Designing a nanobody against bacterial UDP-N-acetylglucosamine kinase

This site on bacterial UDP-N-acetylglucosamine kinase poses a mixed chemical problem. A helix and a neighbouring strand present oily and aromatic side chains among positively charged ones, so a binder has to cover the greasy surface without leaving charges or backbone groups buried and unpaired.

The target sequence, possibly one domain of the enzyme: MSPNVYIVAGPNGAGKTTFAREFLPNYVKCLEFANADLIAEGISPFSPEQAAIRAGRLMIEQIHLLANRSSDFGFETTLAGKSYVRLLADLKSKDYRIYLYFL

The starting nanobody: QVQLQESGGGLVAAGGSLRLSCAASGNIFNILATGWYRQAPGKERELVASILIDGETDYADSVKGRFTISRDNAKNTVYLAMASLKPEDTAVYYCAAFALKWLGPNSNIGEIDIYWGQGTQVTVSS

This is the structural model for those sequences.
């Protein structure tokens, strides 16, 4: 049985995080969610730009850990300025089904 | 449902140039991104260049300034122009398309899949 990844995408202010928090646990029973913005909120008020960079790296590491365990998980597509191509290829190589939700 | 045909590989002397082509057919209107990968013997496949549907491009550090990815929408073809070629650029080059399959006629939900070409050999002699 192939594992699933749920990617939430849309314009800024479209409610991506609110949607993910309501949809994934309640509808598809997916409790694993990687979100760089949520990670950055917990890191530092002094340097929001530096917190966002570190949170993005931590989110990518979390995604790889979840994928290595074949766990279902979700994330927002907030990987600005980075190639999503390599991440998607890695997930497909691990037999993931990749779902994209546009808001 | 997306088919990719690569061409343009071959043997070239160091310092030379080649242009690879990747012609797409099938359900091409749902392609989100196209990338060029390469794989040398005994090495992992690596992304060397990508172009997103909005035209944004990205390059691996090892090819930046020497390789250029471009897209001709009229021909549904993505190109990789390779200049100042080095023996370490020797590899099989693969075109890959990341395409979205919508899960209904009015759905805001889709599935992303990757479609690979057959590969084209590039050999750079010293």
């Amino acid at each position: 049985m192939s594992p699933n990844v749920y990617i939430v995408a849309g314009p800024n202010g479209a409610g991506k995080t609110t949607f993910a928090r309501e949809f994934l646990p309640n509808y598809v029973k997916c409790l694993e969610f990687a979100n760089a913005d949520l990670i950055a909120e917990g890191i530092s008020p002094f340097s929001p730009e530096q917190a966002a960079i570190r949170a993005g790296r931590l989110m990518i590491e979390q995604i790889h850990l979840l994928a290595n365990r074949s766990s279902d998980f979700g994330f927002e597509t907030t990987l600005a300025g980075k190639s999503y191509v390599r991440l998607l290829a890695d997930l497909k190589s691990k037999d993931y089904r990749i779902y994209l939700y546009f808001l | 449902q997306v088919q990719l045909q690569e061409s343009g590989g071959g043997l070239v002397a160091a310092g030379g140039s080649l242009r690879l082509s990747c012609a797409a057919s099938g359900n091409i209107f749902n392609i989100l991104a196209t990338g060029w990968y390469r794989q040398a013997p005994g090495k992992e496949r690596e992304l060397v260049a990508s172009i997103l549907i909005d035209g944004e491009t990205d390059y691996a550090d090892s090819v930046k300034g020497r390789f250029t990815i471009s897209r001709d929408n009229a021909k549904n073809t993505v190109y990789l122009a390779m200049a100042s070629l080095k023996p370490e650029d020797t590899a099989v080059y693969y075109c890959a398309a990341f395409a979205l399959k919508w899960l209904g006629p009015n759905s805001n939900i889709g599935e992303i899949d990757i479609y690979w070409g057959q590969g084209t050999q590039v050999t750079v002699s010293s």

All structures and outcomes here are computed, and none is confirmed by experiment. Numbering runs sequentially along each chain rather than following an antibody scheme. Edits are always in the binder, whose variable loops are CDR1, CDR2 and CDR3. Each step is compared with the working design, the best so far.

Step 1. If I introduce E to Q at position 56 and E to F at 111, does predicted binding go down? Result: Yes, it drops. Binder E111 in CDR3 forms a salt bridge with target R97 and lies against target Y99, while E56 in CDR2 only grazes target G81. The variant has no reliable pose. Losing the charge pair is a plausible cause, though the edits are not tested separately.

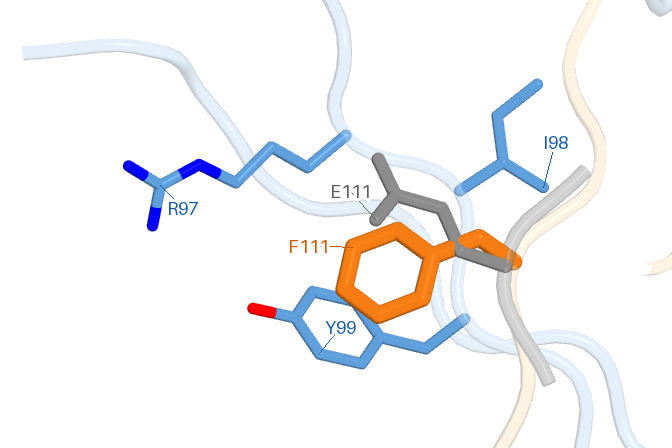
E to F at position 111 near target R97, I98 and Y99, with the old side chain gray, the new one orange and target residues blue. Dashes in these pictures mark polar contacts in a single prediction; some don't hold up in repeat predictions, and the text doesn't count them.

Step 2. Do I to A at position 109 and I to G at 114 tend to improve or spoil predicted binding? Result: They tend to spoil it. These CDR3 isoleucines rest on target Y101 and K92, respectively. Trimming them removes nonpolar surface, which may explain why the variant cannot be placed with confidence.

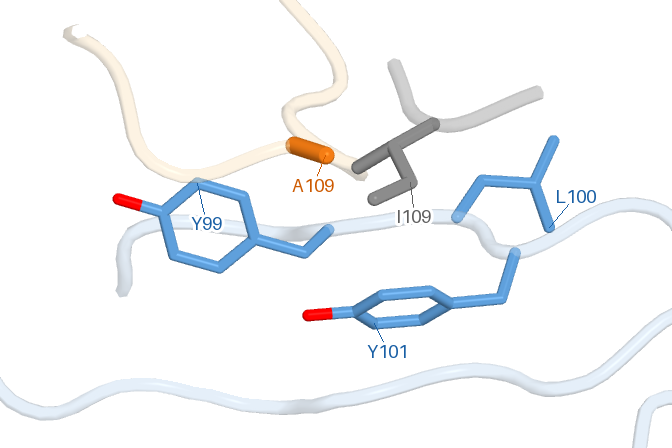
I to A at position 109, overlaid on the earlier pose, near target Y99, L100 and Y101.

Step 3. Do A to Q at position 33 and G to F at 110 compromise modelled binding? Result: Yes, it is compromised. Binder A33 in CDR1 brushes target V85, and G110 in CDR3 hydrogen-bonds to target L100, backbone to backbone. No dependable pose emerges. A large ring may crowd that pairing, or glutamine may fit poorly beside the valine.

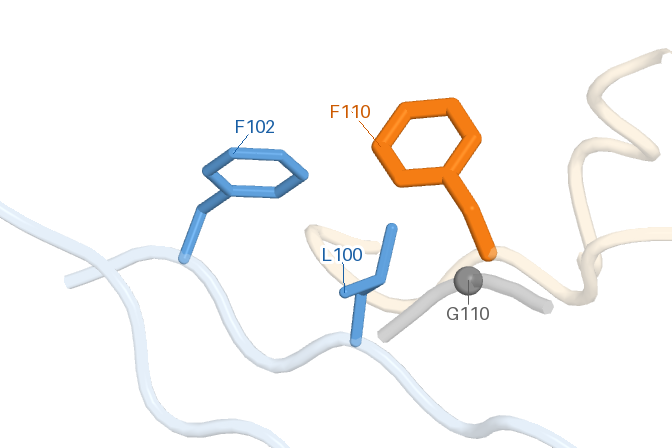
G to F at position 110 near target L100 and F102.

Step 4. What happens to predicted binding when the binder carries S to G at position 50 and D to Y at 58? Result: It probably deteriorates. In CDR2, S50 touches target V85, while D58 has no consistent partner. Glycine removes a contacting side chain and tyrosine trades charge for bulk, but the variant's pose is too uncertain to show which matters.

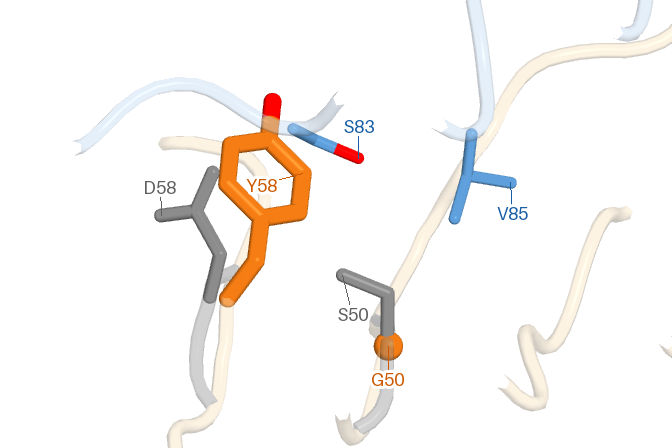
S to G at position 50 and D to Y at 58, overlaid on the earlier pose, near target S83 and V85.

Step 5. Is predicted binding gained or reduced with F to I at position 98 and G to P at 110? Result: Reduced. In CDR3, F98 covers V85, L88 and A89 on the target helix, and G110 pairs with the target strand. No convincing pose remains. Isoleucine offers less surface, and proline lacks the backbone NH used in strand pairing, so either could be responsible.

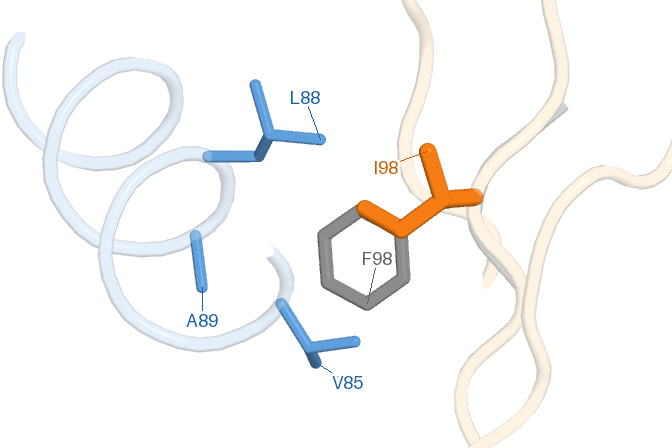
F to I at position 98, overlaid on the earlier pose, near target V85, L88 and A89.

Step 6. With S to T at position 50, L to F at 103, G to A at 110 and E to I at 111, is the binder expected to hold more tightly or more loosely? Result: More loosely. Beforehand, CDR2's S50 meets target V85, while in CDR3, L103 meets target Y99, G110 pairs with target L100 and E111 with target R97. The new pose is unreliable. As in step 1, the acid at 111 is gone, making it a suspect.

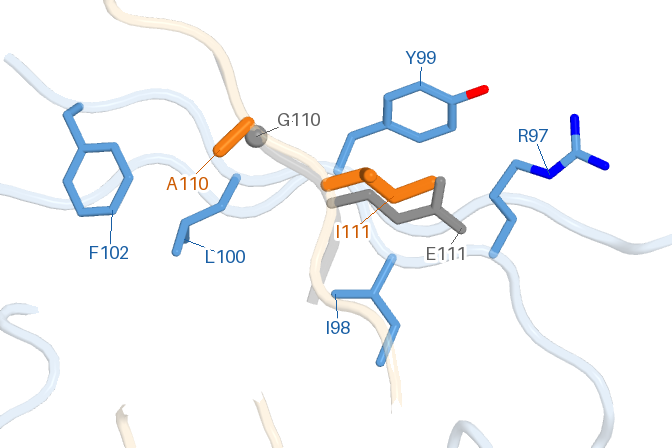
G to A at position 110 and E to I at 111 near target R97, Y99, L100 and F102.

Step 7. If I introduce N to R at position 108 and I to V at 109, does predicted binding go down? Result: No, it goes up, and both CDR3 edits enter the working design. Binder R108 keeps the backbone pairing with target F102 but loses asparagine's additional hydrogen bond and packing there. V109 still rests on target Y101. These contacts do not explain the gain.

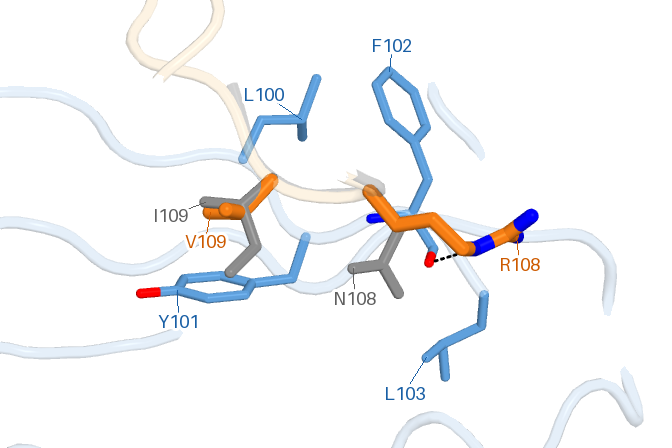
N to R at position 108 and I to V at 109 near target L100, Y101, F102 and L103.

Step 8. Do L to M at position 32 and I to K at 114 tend to improve or spoil modelled binding? Result: They spoil it badly. Binder L32 in CDR1 skims target Y84 and L100, and I114 in CDR3 leans on target K92. The variant finds no trustworthy pose. Placing one lysine beside another could bring charge repulsion.

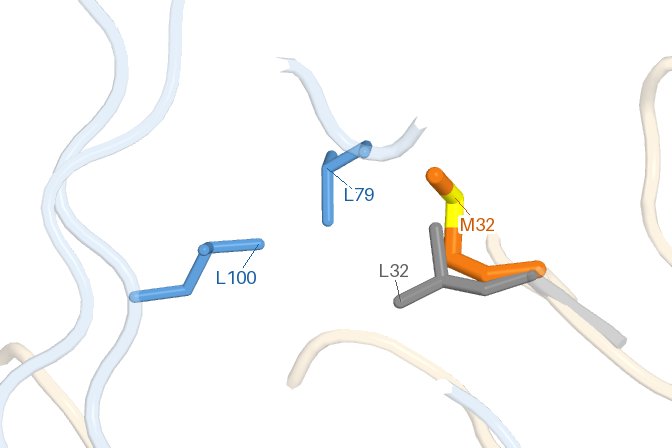
L to M at position 32, overlaid on the earlier pose, near target L79 and L100.

Step 9. Do A to L at position 33 and L to P at 100 compromise predicted binding? Result: Yes, severely. Binder A33 in CDR1 just reaches target V85, and the binder's L100 in CDR3 sits against the target's own L100. The variant's placement is uncertain. Proline may distort the loop, or leucine may be too large at 33.

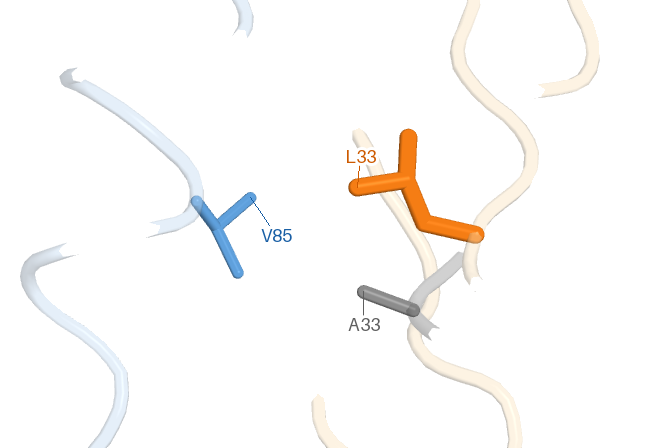
A to L at position 33 near target V85.

Step 10. What happens to predicted binding with E to V at position 56 and F to V at 98? Result: It deteriorates sharply. Binder E56 in CDR2 now lies against target K82, and F98 in CDR3 spans target V85, L88 and A89. No firm pose is found. As in step 5, a smaller branched side chain probably cannot cover what the ring does, though losing the acid may also count.

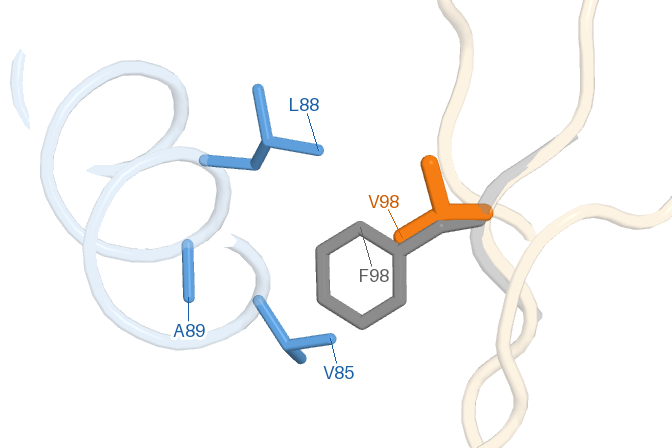
F to V at position 98, overlaid on the earlier pose, near target V85, L88 and A89.

Step 11. Is modelled binding gained or reduced with L to T at position 52 and I to M at 53? Result: Gained, and both CDR2 edits are kept. Binder L52 touches target Y84 and V85, whereas T52 touches only Y84. Position 53 has no lasting contact either way. Binder A33 settles onto target V85, and binder L32 and L47 gain backbone hydrogen bonds to target Y84 and R86, while binder Y59 loses its bond to R86. A smaller residue at 52 may let the helix reseat.

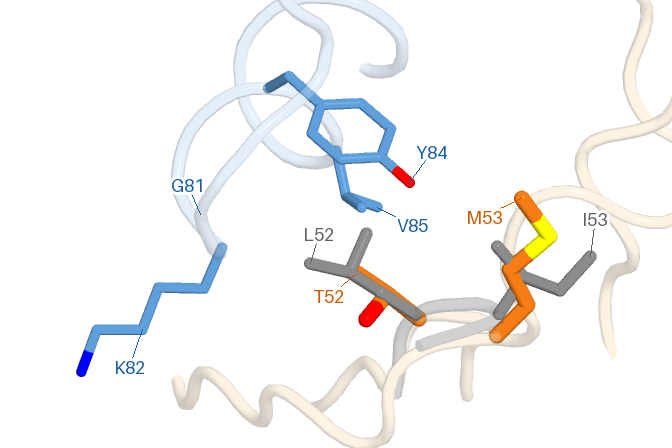
L to T at position 52 and I to M at 53 near target G81, K82, Y84 and V85.

Step 12. With E to F at position 56, T to R at 57, D to L at 58 and D to W at 113, is the expected grip tighter or looser? Result: Much looser. In CDR2, F56 keeps target K82 but loses G81, R57 gives up a faint touch on K82, and L58 shifts from K82 to R86. In CDR3, W113 loses the salt bridge to target K92. Binder A33, L47 and I112 also shed contacts. Removing acids and adding arginine probably suits this positive surface poorly.

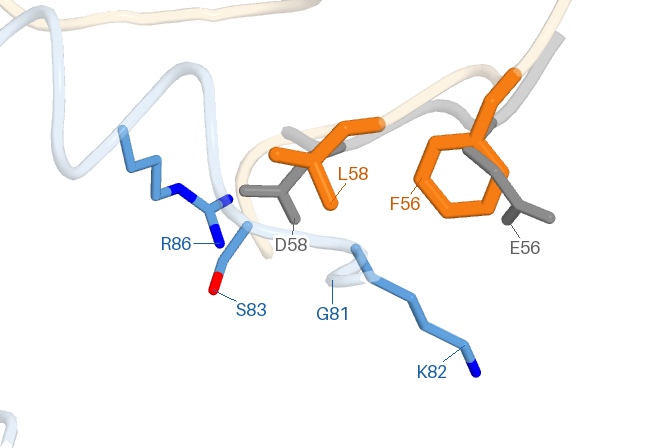
E to F at position 56 and D to L at 58 near target G81, K82, S83 and R86.

Step 13. If I introduce L to V at position 32, R to L at 108, G to A at 110 and D to G at 113, does predicted binding go down? Result: Yes, steeply. In CDR1, V32 loses the backbone hydrogen bond to target Y84. In CDR3, L108 and A110 preserve the strand pairing, and L108 adds packing on target F102, but G113 cannot bridge to target K92. Binder E56 and L100 also lose contacts. The missing bond and charge pair are plausible causes.

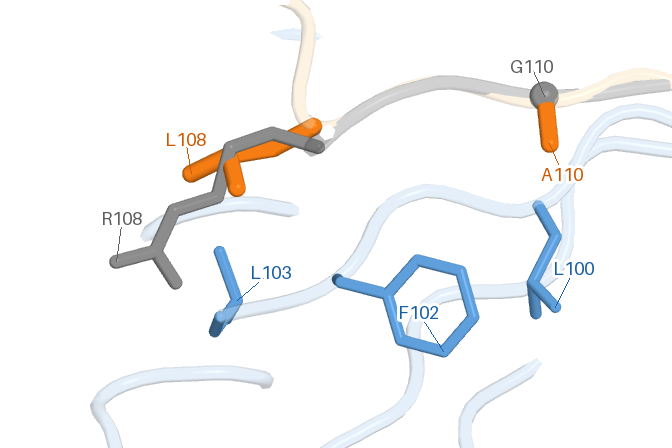
R to L at position 108 and G to A at 110 near target L100, F102 and L103.

Step 14. Do T to G at position 52, A to Y at 99, G to A at 110 and I to L at 112 tend to improve or spoil predicted binding? Result: They tend to improve it, and all are carried forward. In CDR2, G52 nearly lets go of target Y84. In CDR3, position 99 still has no steady partner, A110 keeps its backbone bond, and L112 retains isoleucine's packing on target L88, I98 and L100 and its backbone bond to I98. Binder L32 trades its hydrogen bond for packing on target Y84, R108 gains packing on target F102, and binder E56 and L100 lose contacts. No single cause stands out, but alanine at 110 is evidently tolerable.

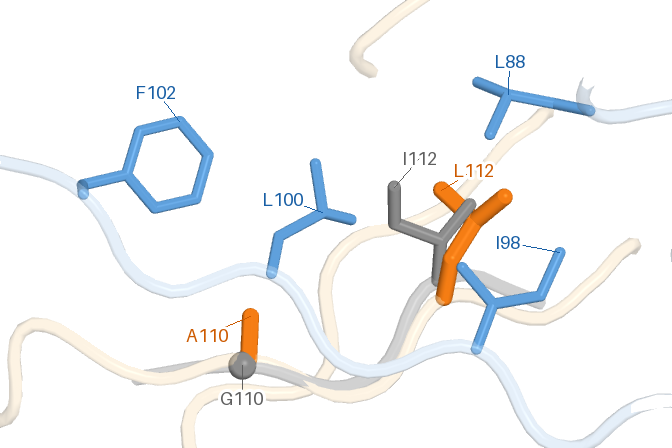
I to L at position 112 and G to A at 110 near target L88, I98, L100 and F102.

Step 15. Do L to F at position 32, D to N at 58, F to Y at 98 and D to V at 113 compromise modelled binding? Result: Yes, it weakens. In CDR1, F32 reaches target L88 as well as Y84, and CDR3's Y98 keeps the helix contacts. In CDR2, N58 replaces a salt bridge to target R86 with hydrogen bonds to R86 and the K82 backbone. V113 in CDR3 loses the bridge to target K92, and binder R108 and L112 lose some packing. The new contacts apparently cannot offset these losses.

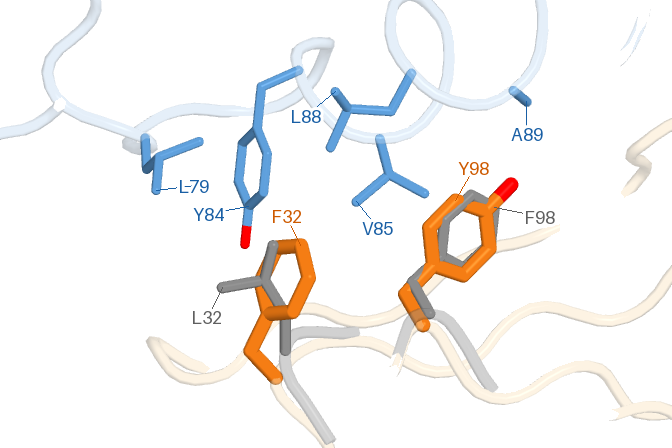
F to Y at position 98 and L to F at 32 near target Y84, V85, L88 and A89.

Step 16. What happens to predicted binding with S to A at position 50, E to S at 56, L to K at 112 and D to S at 113? Result: It deteriorates greatly. In CDR2, S50 and E56 contact target V85 and G81. In CDR3, L112 nestles among target L88, I98 and L100, and D113 pairs with target K92. The variant lacks a credible pose. Burying lysine in that oily patch while removing the neighbouring acid is probably costly.

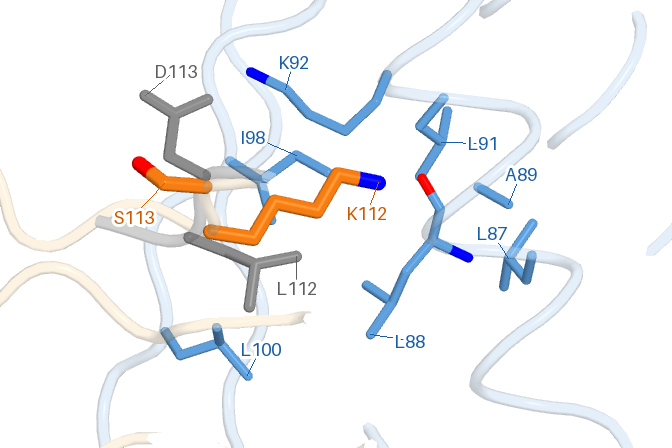
L to K at position 112 and D to S at 113, overlaid on the earlier pose, near target L88, K92, I98 and L100.

Step 17. Is predicted binding gained or reduced with S to V at position 50 and R to Y at 108? Result: Reduced. V50 in CDR2 still meets target V85. Y108 in CDR3 keeps the backbone bond to target F102 but packs against target F19 instead. The hydrogen bond to target R86 passes from binder L47 to Y59, and binder D58 leaves target K82, suggesting a less favorable seating.

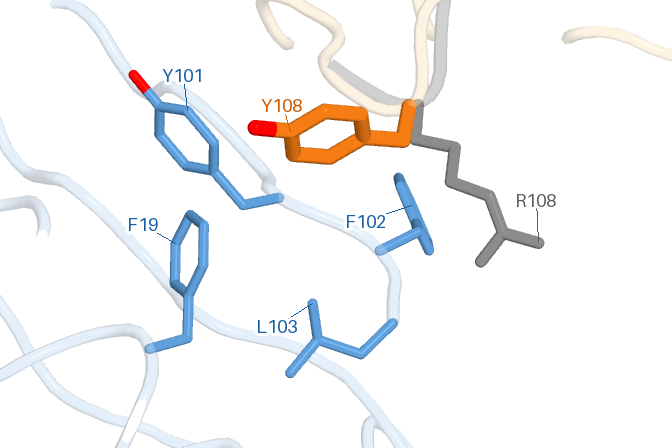
R to Y at position 108 near target F19, Y101, F102 and L103.

Step 18. With L to M at position 32, L to T at 100, L to I at 103 and A to D at 110, is the binder expected to hold more tightly or more loosely? Result: Far more loosely. In CDR1, M32 swaps packing on target Y84 for a backbone bond and reaches target L79 and L100. In CDR3, I103 stays on target Y99 and D110 keeps its backbone bond, but T100 leaves target F102. Binder W102 and R108 also lose packing on F102, as does E111 on target Y99. Polar side chains at 100 and 110 may disrupt this hydrophobic cluster.

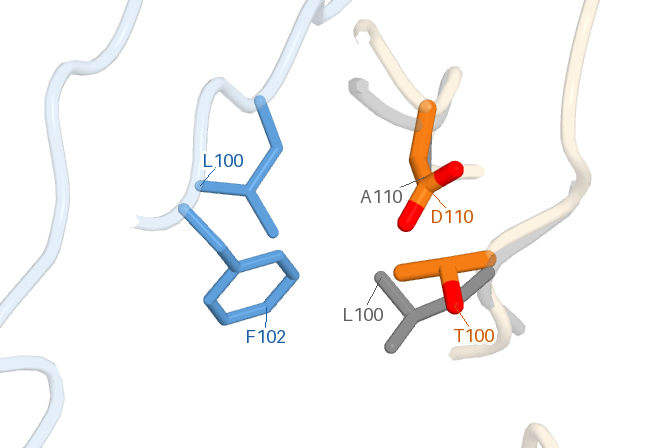
A to D at position 110 and L to T at 100 near target L100 and F102.

Step 19. If I introduce D to E at position 58 and L to Y at 103, does predicted binding go down? Result: No, it holds about steady, and the working design stays as it is. E58 in CDR2 keeps the contact with target K82 and the salt bridge to target R86, adding packing on the latter. Y103 in CDR3 lies on target Y99, as leucine does. Both edits seem to preserve the existing roles.

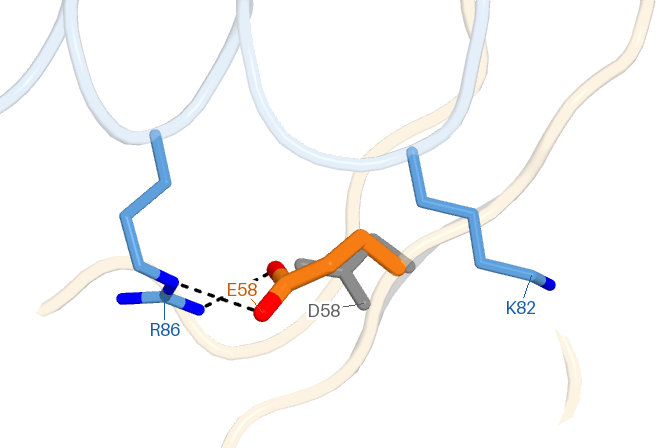
D to E at position 58 near target K82 and R86.

The best design overall comes from step 14. Its modelled interface is confident, and it is predicted to bind far better than the start. It carries G52, M53, Y99, R108, V109, A110 and L112.

The final sequence: QVQLQESGGGLVAAGGSLRLSCAASGNIFNILATGWYRQAPGKERELVASIGMDGETDYADSVKGRFTISRDNAKNTVYLAMASLKPEDTAVYYCAAFYLKWLGPNSRVAELDIYWGQGTQVTVSS

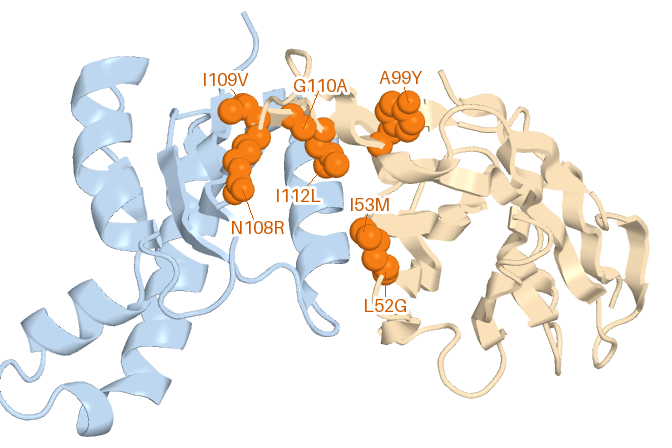
The final complex, with the target pale blue, the binder pale orange and side chains that differ from the start as orange spheres.

What does this target want from a binder? Because every step combines edits, the advice for each position is an inference. The predictions favor a CDR3 that pairs with the target strand, with the backbones of binder 108, 110 and 112 bonding to target F102, L100 and I98. Position 110 suits glycine or alanine, and 112 leucine or isoleucine. Around that pairing, they favor an aromatic ring at binder 98 over the target helix, L100 and W102 against target F102, and hydrophobic side chains at 109 and 114 against target Y101 and K92. Binder 103 accepts leucine or tyrosine, and the best designs have arginine at 108 and small residues at 33, 50 and 52.

The predictions also favor acids at binder 58, 111 and 113, facing target R86, R97 and K92, since every variant lacking any of them fares worse. They argue against proline at binder 100 or 110, bulk or charge at 110, a smaller side chain at 98, and lysine at 112 or 114.